The target is a MarR family DNA-binding transcriptional regulator from Laceyella.

Target sequence: MDDGKIGEHLLRLVQLYRDGLYLYHQTLQCQYKEMGLTMLQAKIIHLLKRDGPQPLGQVSRRLDMPNSSLSEIVDRLEDRGLLCRERDQKDRRVVRVHLSPACLKRLEALEEREVQMLRQMWPHAELDDILLLTEKLSRFVKILSKTIDKGVTVR

Starting nanobody, numbered sequentially along the chain: QVQLVESGGGLVQAGDSLRVSCAGSGFDFGRYSMGWFRQAPGKEREFVASISRSGYTNYADSVRGRFTISRDNAESMMYLQMNSLKPEDTAVYYCAATVAWRLRLTKEGQFYYWGQGTQVTVSS

Backbone model:
């Protein structure tokens, strides 16, 4: 395979990756709407789902919002049983937030539904085909991760 | 209720190999990212290795090339194969789990659940 064909296929791969990201974001918005979350509540839940438990001040900085405003929204999410607060064990001045067990359970159910939808849309998929795609995507993710490690922004 | 139980720790000589295991129960193992952390006497707990739920691995610089993290979702097990062990690897090794899907899960604060730890001692 010559270098020109490699370049063409790499361009197509980048375009498909961008399409996948777009579709993933659409799926997320539908899932959070189904949970009855406002857009801002969904951003908070998504951040904690993506990055795990973290200091409330870190959430404030990542969302570029005042601590007082964030605290009110977290209060409402906590009242709904979706978030938990805890004092940091190493620095008790730091308040950490994490997803509640109930929220984790709901997110798991949404993911299971997503898998079942893929099964319905891909009725002729064979296990070997799925395994091969998974292997190739895993390798592609590693390549993208190396790009980020070298300080190259992938958008 | 989530439970993580480590096993396979022990006393070994420098240069030896050892495999520690983590059994998970009370949760859907395949939906969690997993990690190994360790704490030497008088030191802070430090990151060793992590494996995402999709199989993406990360290693601390001090263990890269010597340690291998793996998982068996069907058996709800995670493993850490430790080769070319050094006295500096002496620590309590902790299994940890998180629902976070970030590829680089290297900080203990990102993990929701923890095991009790297993002692690994490497004599010179």
């Amino acid at each position: 395979m010559d270098d020109g064909k490699i370049g063409e296929h790499l361009l197509r791969l980048v375009q498909l990756y961008r399409d996948g990201l777009y579709l993933y974001h659409q799926t997320l918005q539908c899932q959070y709407k189904e949970m009855g979350l406002t857009m801002l509540q969904a951003k908070i839940i998504h951040l904690l789902k993506r990055d795990g438990p973290q200091p409330l001040g870190q959430v404030s900085r990542r969302l570029d919002m005042p601590n007082s405003s964030l605290s009110e929204i977290v209060d409402r999410l906590e009242d709904r049983g979706l978030l938990c607060r805890e004092r940091d064990q190493k620095d008790r001045r730091v308040v950490r937030v994490h997803l509640s067990p109930a929220c984790l359970k709901r997110l798991e159910a949404l993911e299971e539904r997503e898998v079942q939808m893929l099964r319905q849309m891909w009725p002729h998929a064979e296990l070997d085909d799925i395994l091969l795609l998974t292997e190739k995507l895993s390798r592609f993710v590693k390549i993208l991760s190396k790009t980020i490690d070298k300080g190259v922004t992938v958008r | 209720q989530v439970q993580l139980v480590e096993s396979g720790g022990g006393l070994v000589q420098a240069g030896d190999s050892l495999r520690v295991s983590c059994a998970g129960s009370g949760f859907d193992f395949g939906r969690y990212s997993m990690g190994w952390f360790r704490q030497a006497p008088g030191k802070e707990r430090e990151f060793v290795a992590s494996i995402s739920r999709s199989g993406y691995t990360n290693y601390a610089d001090s263990v890269r090339g010597r340690f291998t993290i793996s998982r068996d979702n069907a058996e709800s097990m995670m493993y850490l194969q430790m080769n070319s062990l050094k006295p500096e690897d002496t620590a309590v090794y902790y299994c940890a789990a998180t629902v976070a899907w970030r590829l680089r899960l290297t900080k203990e604060g990102q993990f929701y659940y923890w095991g009790q730890g297993t002692q690994v001692t490497v004599s010179s």

All structures and binding outcomes here are computed rather than measured.

Problem: Does Gln110→Val weaken or strengthen the binder's grip on the target?

Solution: Neither, the predicted grip is essentially unchanged. This CDR3 residue only grazes target Asp51, Gly52 and Pro53, and valine adds just a brush with Arg96. The starting design remains the running best.

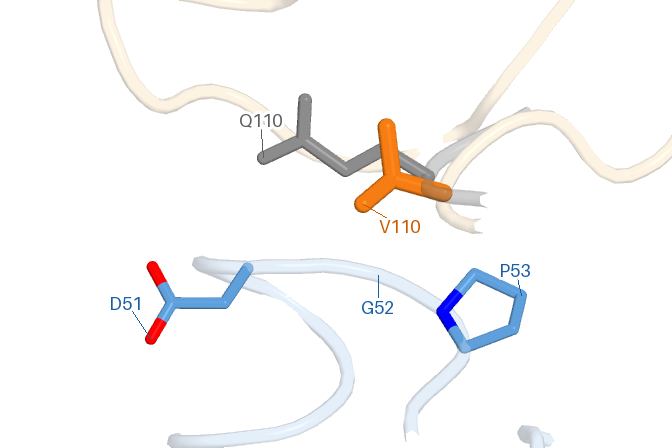
Gln110→Val, with the old side chain gray, the new one orange, and target Asp51, Gly52 and Pro53 blue. Only one of the repeated predictions is pictured each time, with dashes for its possible hydrogen bonds; the text counts only contacts that most of the models share.

Problem: Would the Tyr112→Glu mutant bind more weakly than the running best, or more strongly?

Solution: Far more weakly, by prediction. In CDR3, Tyr112 rests against target Pro53, His98, Leu99 and Leu104 and hydrogen-bonds to Leu99's backbone. The mutant cannot be placed reliably, probably because a carboxylate suits this largely nonpolar patch poorly.

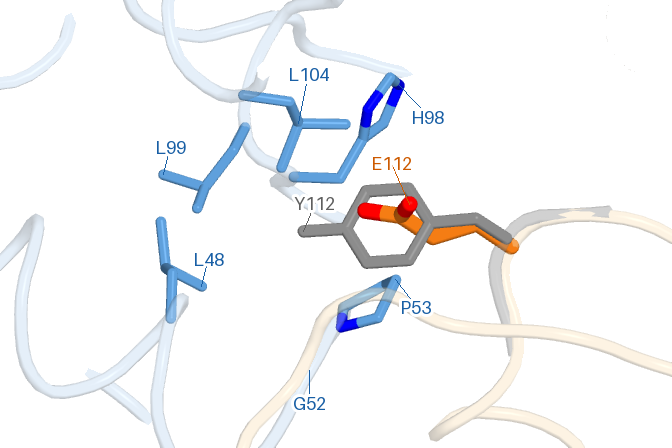
Tyr112→Glu overlaid on the earlier pose, with target Pro53, His98, Leu99 and Leu104.

Problem: Does Tyr56→His favour or disfavour binding?

Solution: It disfavours predicted binding. This CDR2 tyrosine lies against target Lys142 and Ser145, hydrogen-bonding to the serine. Histidine yields no dependable pose, and its smaller, more polar ring may cover this helix less well.

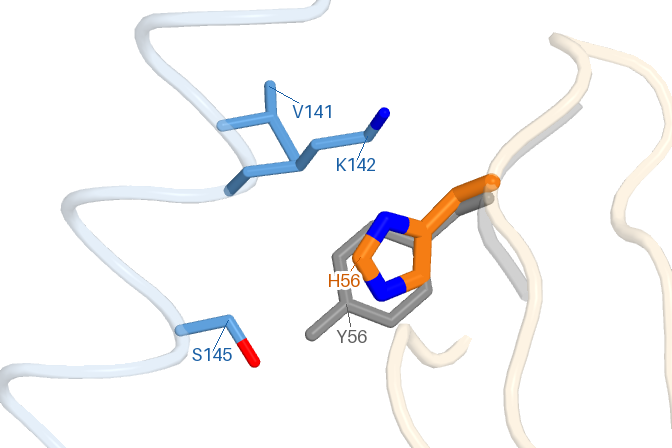
Tyr56→His beside target Val141, Lys142 and Ser145.

Problem: Would the Ser54→Lys mutant improve on the running best?

Solution: No, a large predicted setback. Ser54, in CDR2, scarcely reaches target Ser138, and the mutant's placement is uncertain, so the contacts don't explain the loss.

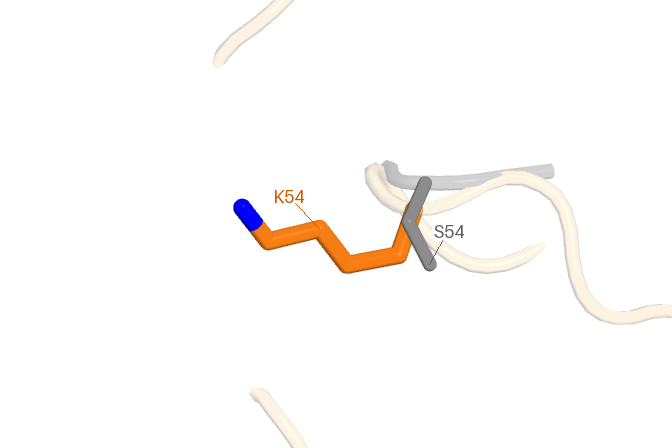
Ser54→Lys overlaid on the earlier pose, with no target residue close enough to draw.

Problem: Does Trp101→Asp loosen or tighten the grip?

Solution: It loosens the predicted grip. Trp101, in CDR3, leans on target Lys49 and Arg50 and shares a backbone hydrogen bond with Arg50. Aspartate might seem suited to these positive neighbours, yet it gives no convincing complex.

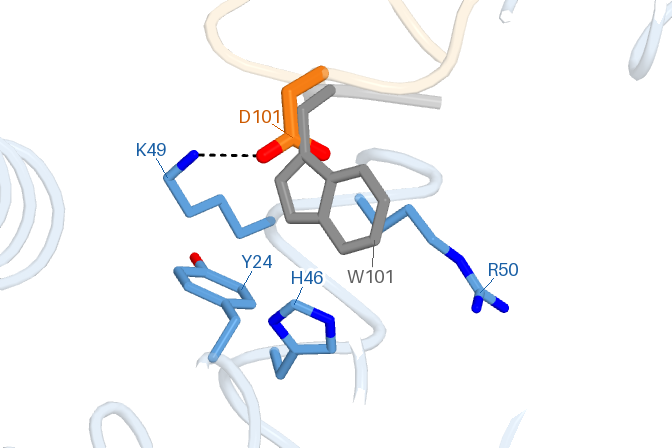
Trp101→Asp beside target His46, Lys49 and Arg50.

Problem: Would Arg102→His make a weaker binder, or a stronger one?

Solution: Probably neither; the predictions are roughly equal. This CDR3 swap loses a salt bridge to target Asp51 but removes a positive charge near target Arg50 and Arg62, effects that may cancel. Histidine nestles against Arg50 and Asp51 and keeps the backbone bond to Arg50. The running best retains arginine.

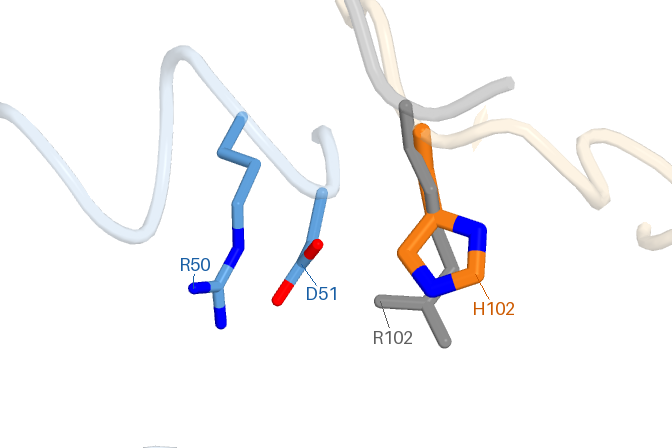
Arg102→His beside target Arg50 and Asp51.

Problem: Is Tyr56→Arg favourable or unfavourable for binding?

Solution: Strongly unfavourable, by prediction. No trustworthy pose emerges. Replacing the ring that lies against target Lys142 with a flexible, positive side chain plausibly costs packing and adds repulsion.

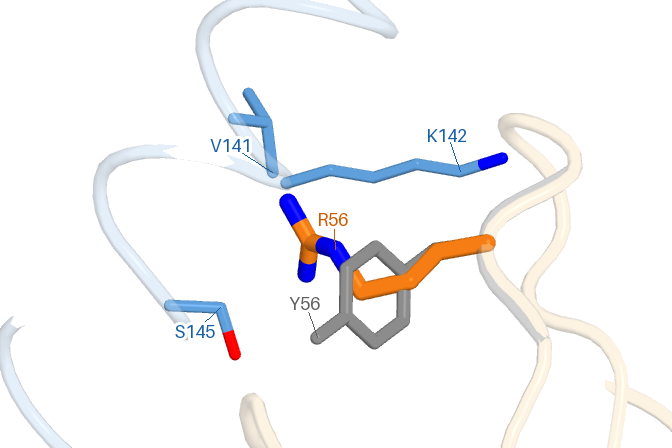
Tyr56→Arg overlaid on the earlier pose, with target Val141, Lys142 and Ser145.

Problem: Would adopting Tyr56→Phe improve our hit?

Solution: Yes, a predicted improvement. Dropping the hydroxyl forfeits the hydrogen bond to target Ser145, but the ring still meets Lys142 and Ser145 and now engages Val141. Given histidine and arginine's results, a nonpolar ring seems to be what counts. Phe56 joins the running best.

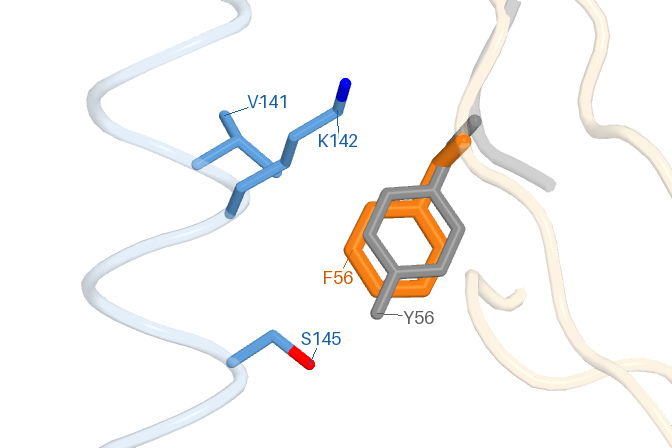
Tyr56→Phe beside target Val141, Lys142 and Ser145.

Problem: Does Trp101→Ser weaken or strengthen the grip?

Solution: It strengthens the predicted grip. In the running best, tryptophan covers target His46, Lys49 and Arg50. Serine gives up that packing but preserves the backbone hydrogen bonds with Lys49 and Arg50. Bulk appears dispensable, so aspartate's trouble may have been its charge or shape. Ser101 is carried forward.

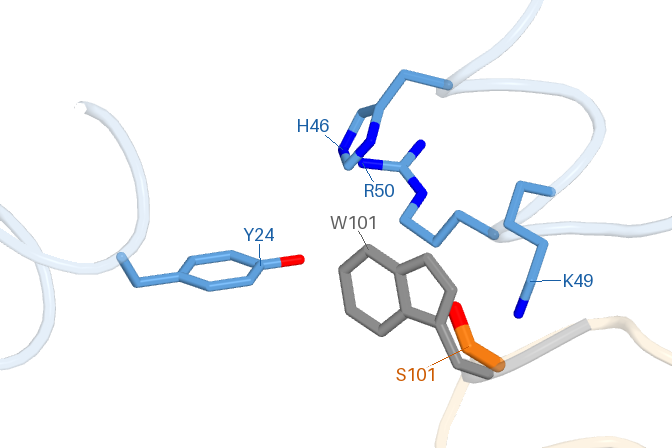
Trp101→Ser beside target His46, Lys49 and Arg50.

Problem: Would Arg31→Tyr with Ala100→Ser bind more weakly, or more strongly?

Solution: Far more weakly, the prediction says. Arg31, in CDR1, forms salt bridges with target Glu108, Glu111 and Glu112, while Ala100, in CDR3, touches target Asp51. The mutant has no reliable pose. Lost charge pairing is a likely cause, though either swap could contribute.

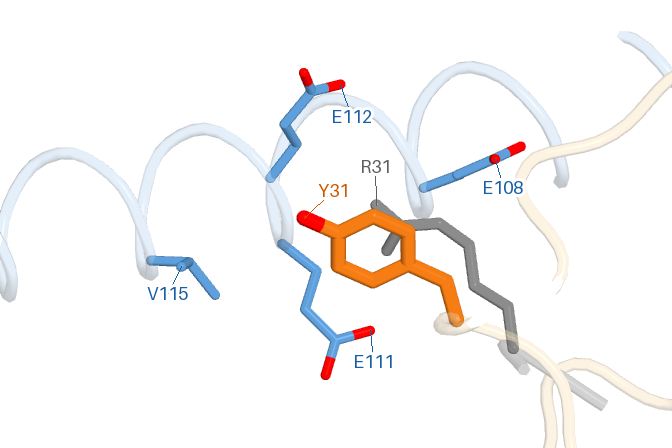
Arg31→Tyr beside target Glu108, Glu111 and Glu112.

Problem: Does Gln110→Ile favour or disfavour binding?

Solution: It sharply disfavours predicted binding. The mutant cannot be positioned with confidence, and glutamine's faint contacts with target Asp51, Gly52 and Pro53 don't explain why.

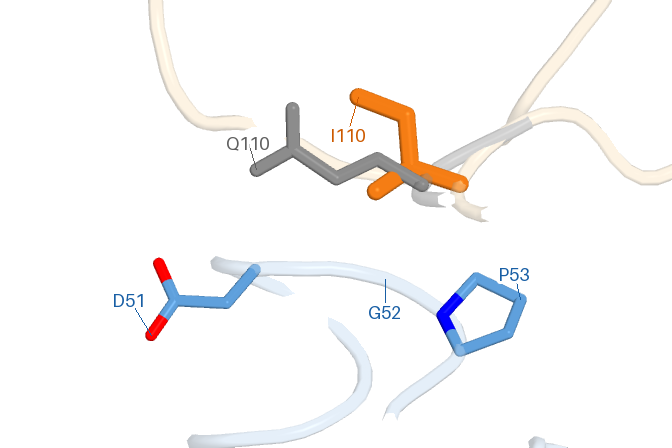
Gln110→Ile beside target Asp51, Gly52 and Pro53.

Problem: Would Gly109→Tyr with Tyr112→Phe improve our hit?

Solution: No, a major predicted setback. The backbone of Gly109, in CDR3, hydrogen-bonds to target Arg96, and Tyr112 bonds to the backbone of target Leu99. The mutant's pose is unresolved. Crowding at 109, the missing hydroxyl at 112, or both could be responsible.

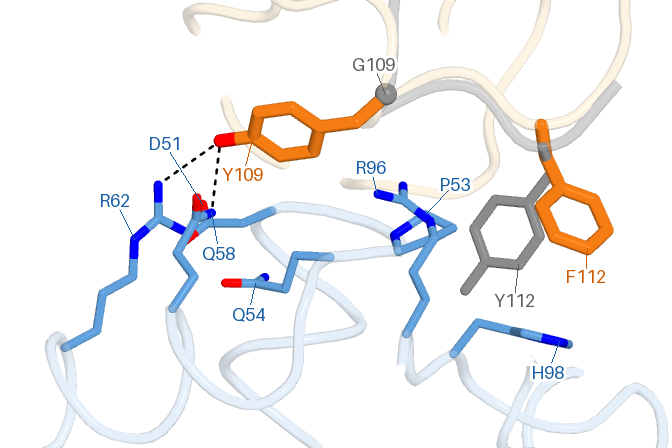
Gly109→Tyr and Tyr112→Phe beside target Pro53, Arg96 and His98.

Problem: With Phe56 and Ser101 in place, does Gln110→Val weaken or strengthen the grip?

Solution: It weakens the predicted grip. Valine again only skims target Asp51, Gly52, Pro53 and Arg96. Elsewhere, binder Arg31 loses its salt bridge to target Glu108, while binder Asp28 sheds an unfavourable approach to that glutamate. These shifts don't clearly explain why a once-neutral swap now hurts.

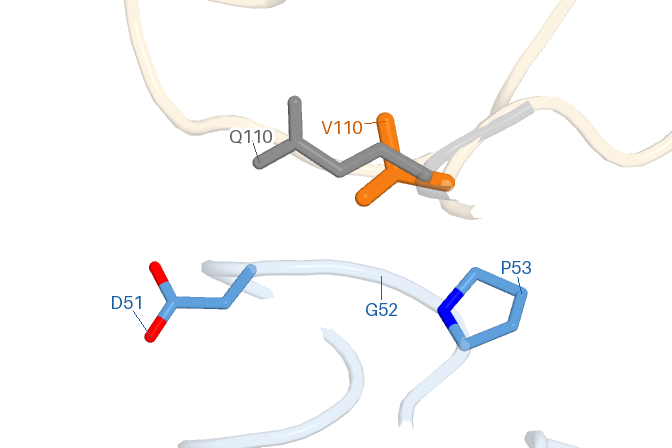
Gln110→Val beside target Asp51, Gly52 and Pro53.

Problem: Would Val99→Tyr with Tyr112→Gly bind more weakly than the running best, or more strongly?

Solution: More strongly, by prediction. In CDR3, Val99's side chain reaches only target Leu104. Tyrosine spreads across target Lys49, Gly52, Pro53, His98, Leu99 and Leu104 and hydrogen-bonds to Leu99's backbone, while Gly112 makes no lasting contact. The new ring apparently takes over Tyr112's job, with glycine perhaps making room. Both swaps enter the running best.

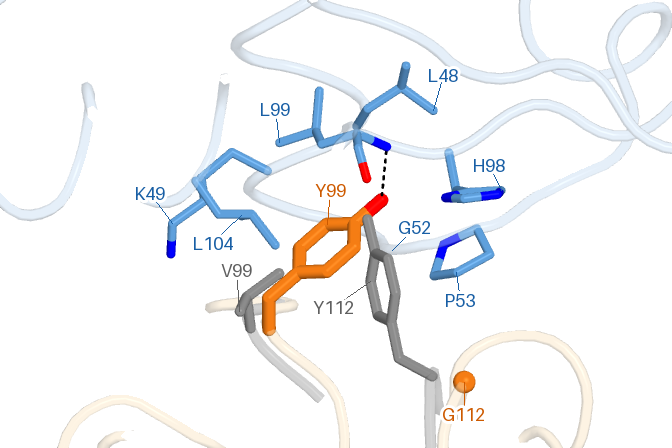
Val99→Tyr and Tyr112→Gly beside target Pro53, His98, Leu99 and Leu104.

Problem: Does Tyr99→Val alone favour or disfavour binding?

Solution: It heavily disfavours predicted binding. Valine keeps the backbone hydrogen bond to target Lys49, but packing shrinks to Leu104 and the bond to target Leu99 disappears. This isolates Tyr99 as crucial when position 112 is glycine.

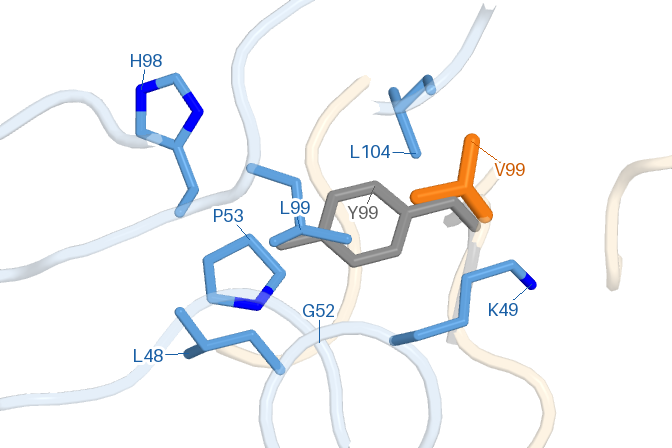
Tyr99→Val beside target Lys49, Pro53, Leu99 and Leu104.

Problem: Would Phe56→Tyr with Tyr99→Ile improve on the running best?

Solution: No, a large predicted setback. Tyr56 regains its hydrogen bond to target Ser145 but loses Val141. Ile99 holds only target Leu104, losing the bonds to Lys49 and Leu99. Earlier single swaps suggest that both changes hurt.

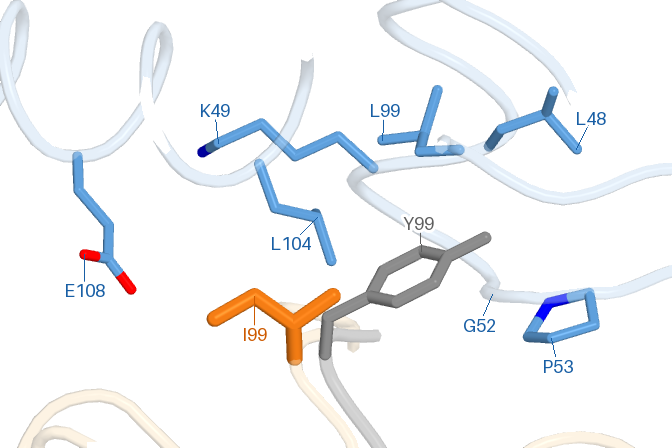
Tyr99→Ile beside target Lys49, Pro53, Leu99 and Leu104.

Problem: Does Tyr99→Glu loosen or tighten the grip?

Solution: It greatly loosens the predicted grip. Like valine, glutamate retains only the backbone bond to target Lys49 and contact with Leu104. Spanning this patch seems to take tyrosine's broad ring and hydroxyl tip.

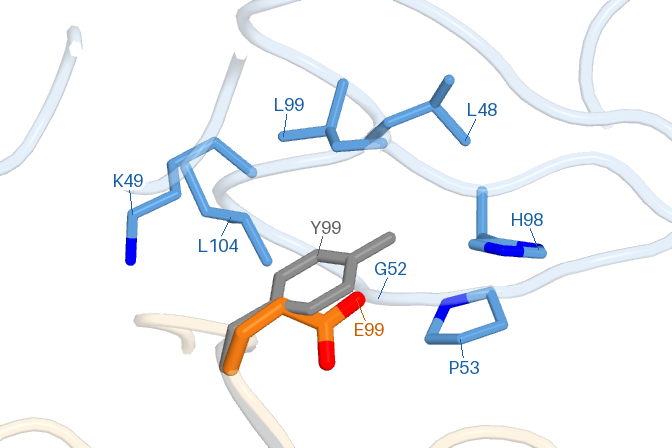
Tyr99→Glu beside target Lys49, Pro53, Leu99 and Leu104.

Problem: Would Ala100→Ser alone make a weaker binder, or a stronger one?

Solution: A weaker one, by prediction. Serine still touches target Asp51 and adds a hydrogen bond to Arg50's backbone, but binder Ser101 loses its side-chain bond to the backbone of target Lys49. The new hydroxyl may disturb its neighbour, and Ala100 stays.

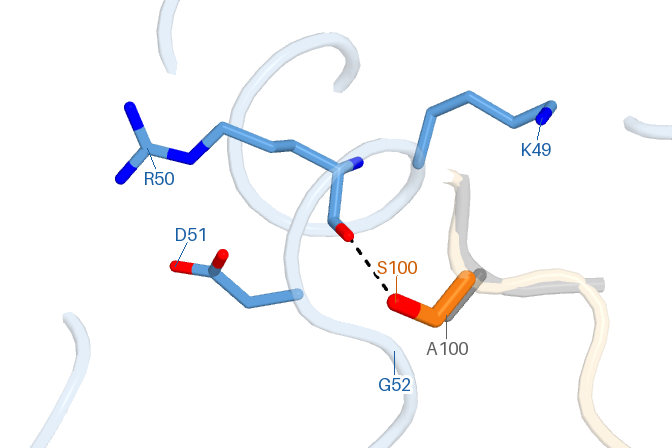
Ala100→Ser beside target Lys49, Arg50 and Asp51.

The overall best carries Tyr56→Phe, Val99→Tyr, Trp101→Ser and Tyr112→Gly. It is predicted to bind far better than the start, with a confidently modelled interface.

Final sequence: QVQLVESGGGLVQAGDSLRVSCAGSGFDFGRYSMGWFRQAPGKEREFVASISRSGFTNYADSVRGRFTISRDNAESMMYLQMNSLKPEDTAVYYCAATYASRLRLTKEGQFGYWGQGTQVTVSS

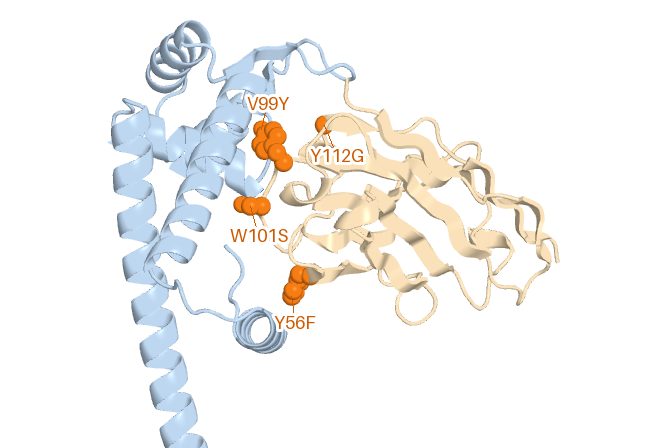
The final complex, with the target pale blue, the binder pale orange and the changed side chains as orange spheres.

The predictions favour a CDR3 tyrosine that covers target Pro53, His98 and Leu104 and bonds to Leu99's backbone, best supplied from binder position 99 with glycine at 112. They also favour a nonpolar ring at 56 against target Val141 and Lys142, alanine at 100, and a small, neutral serine at 101, whose backbone pairs with target Lys49 and Arg50.

Around this core, binder Arg31 and Arg53 meet the target's acidic helix at Glu111, and binder Arg104 pairs with target Asp149, though none of these arginines is tested alone. Binder position 102 accepts arginine or histidine.

The predictions argue against leaving the tyrosine's patch empty, against acids at binder positions 99, 101 or 112, and against histidine or arginine at 56. They also discourage lysine at 54 and valine or isoleucine at 110, even though those positions hardly meet the target.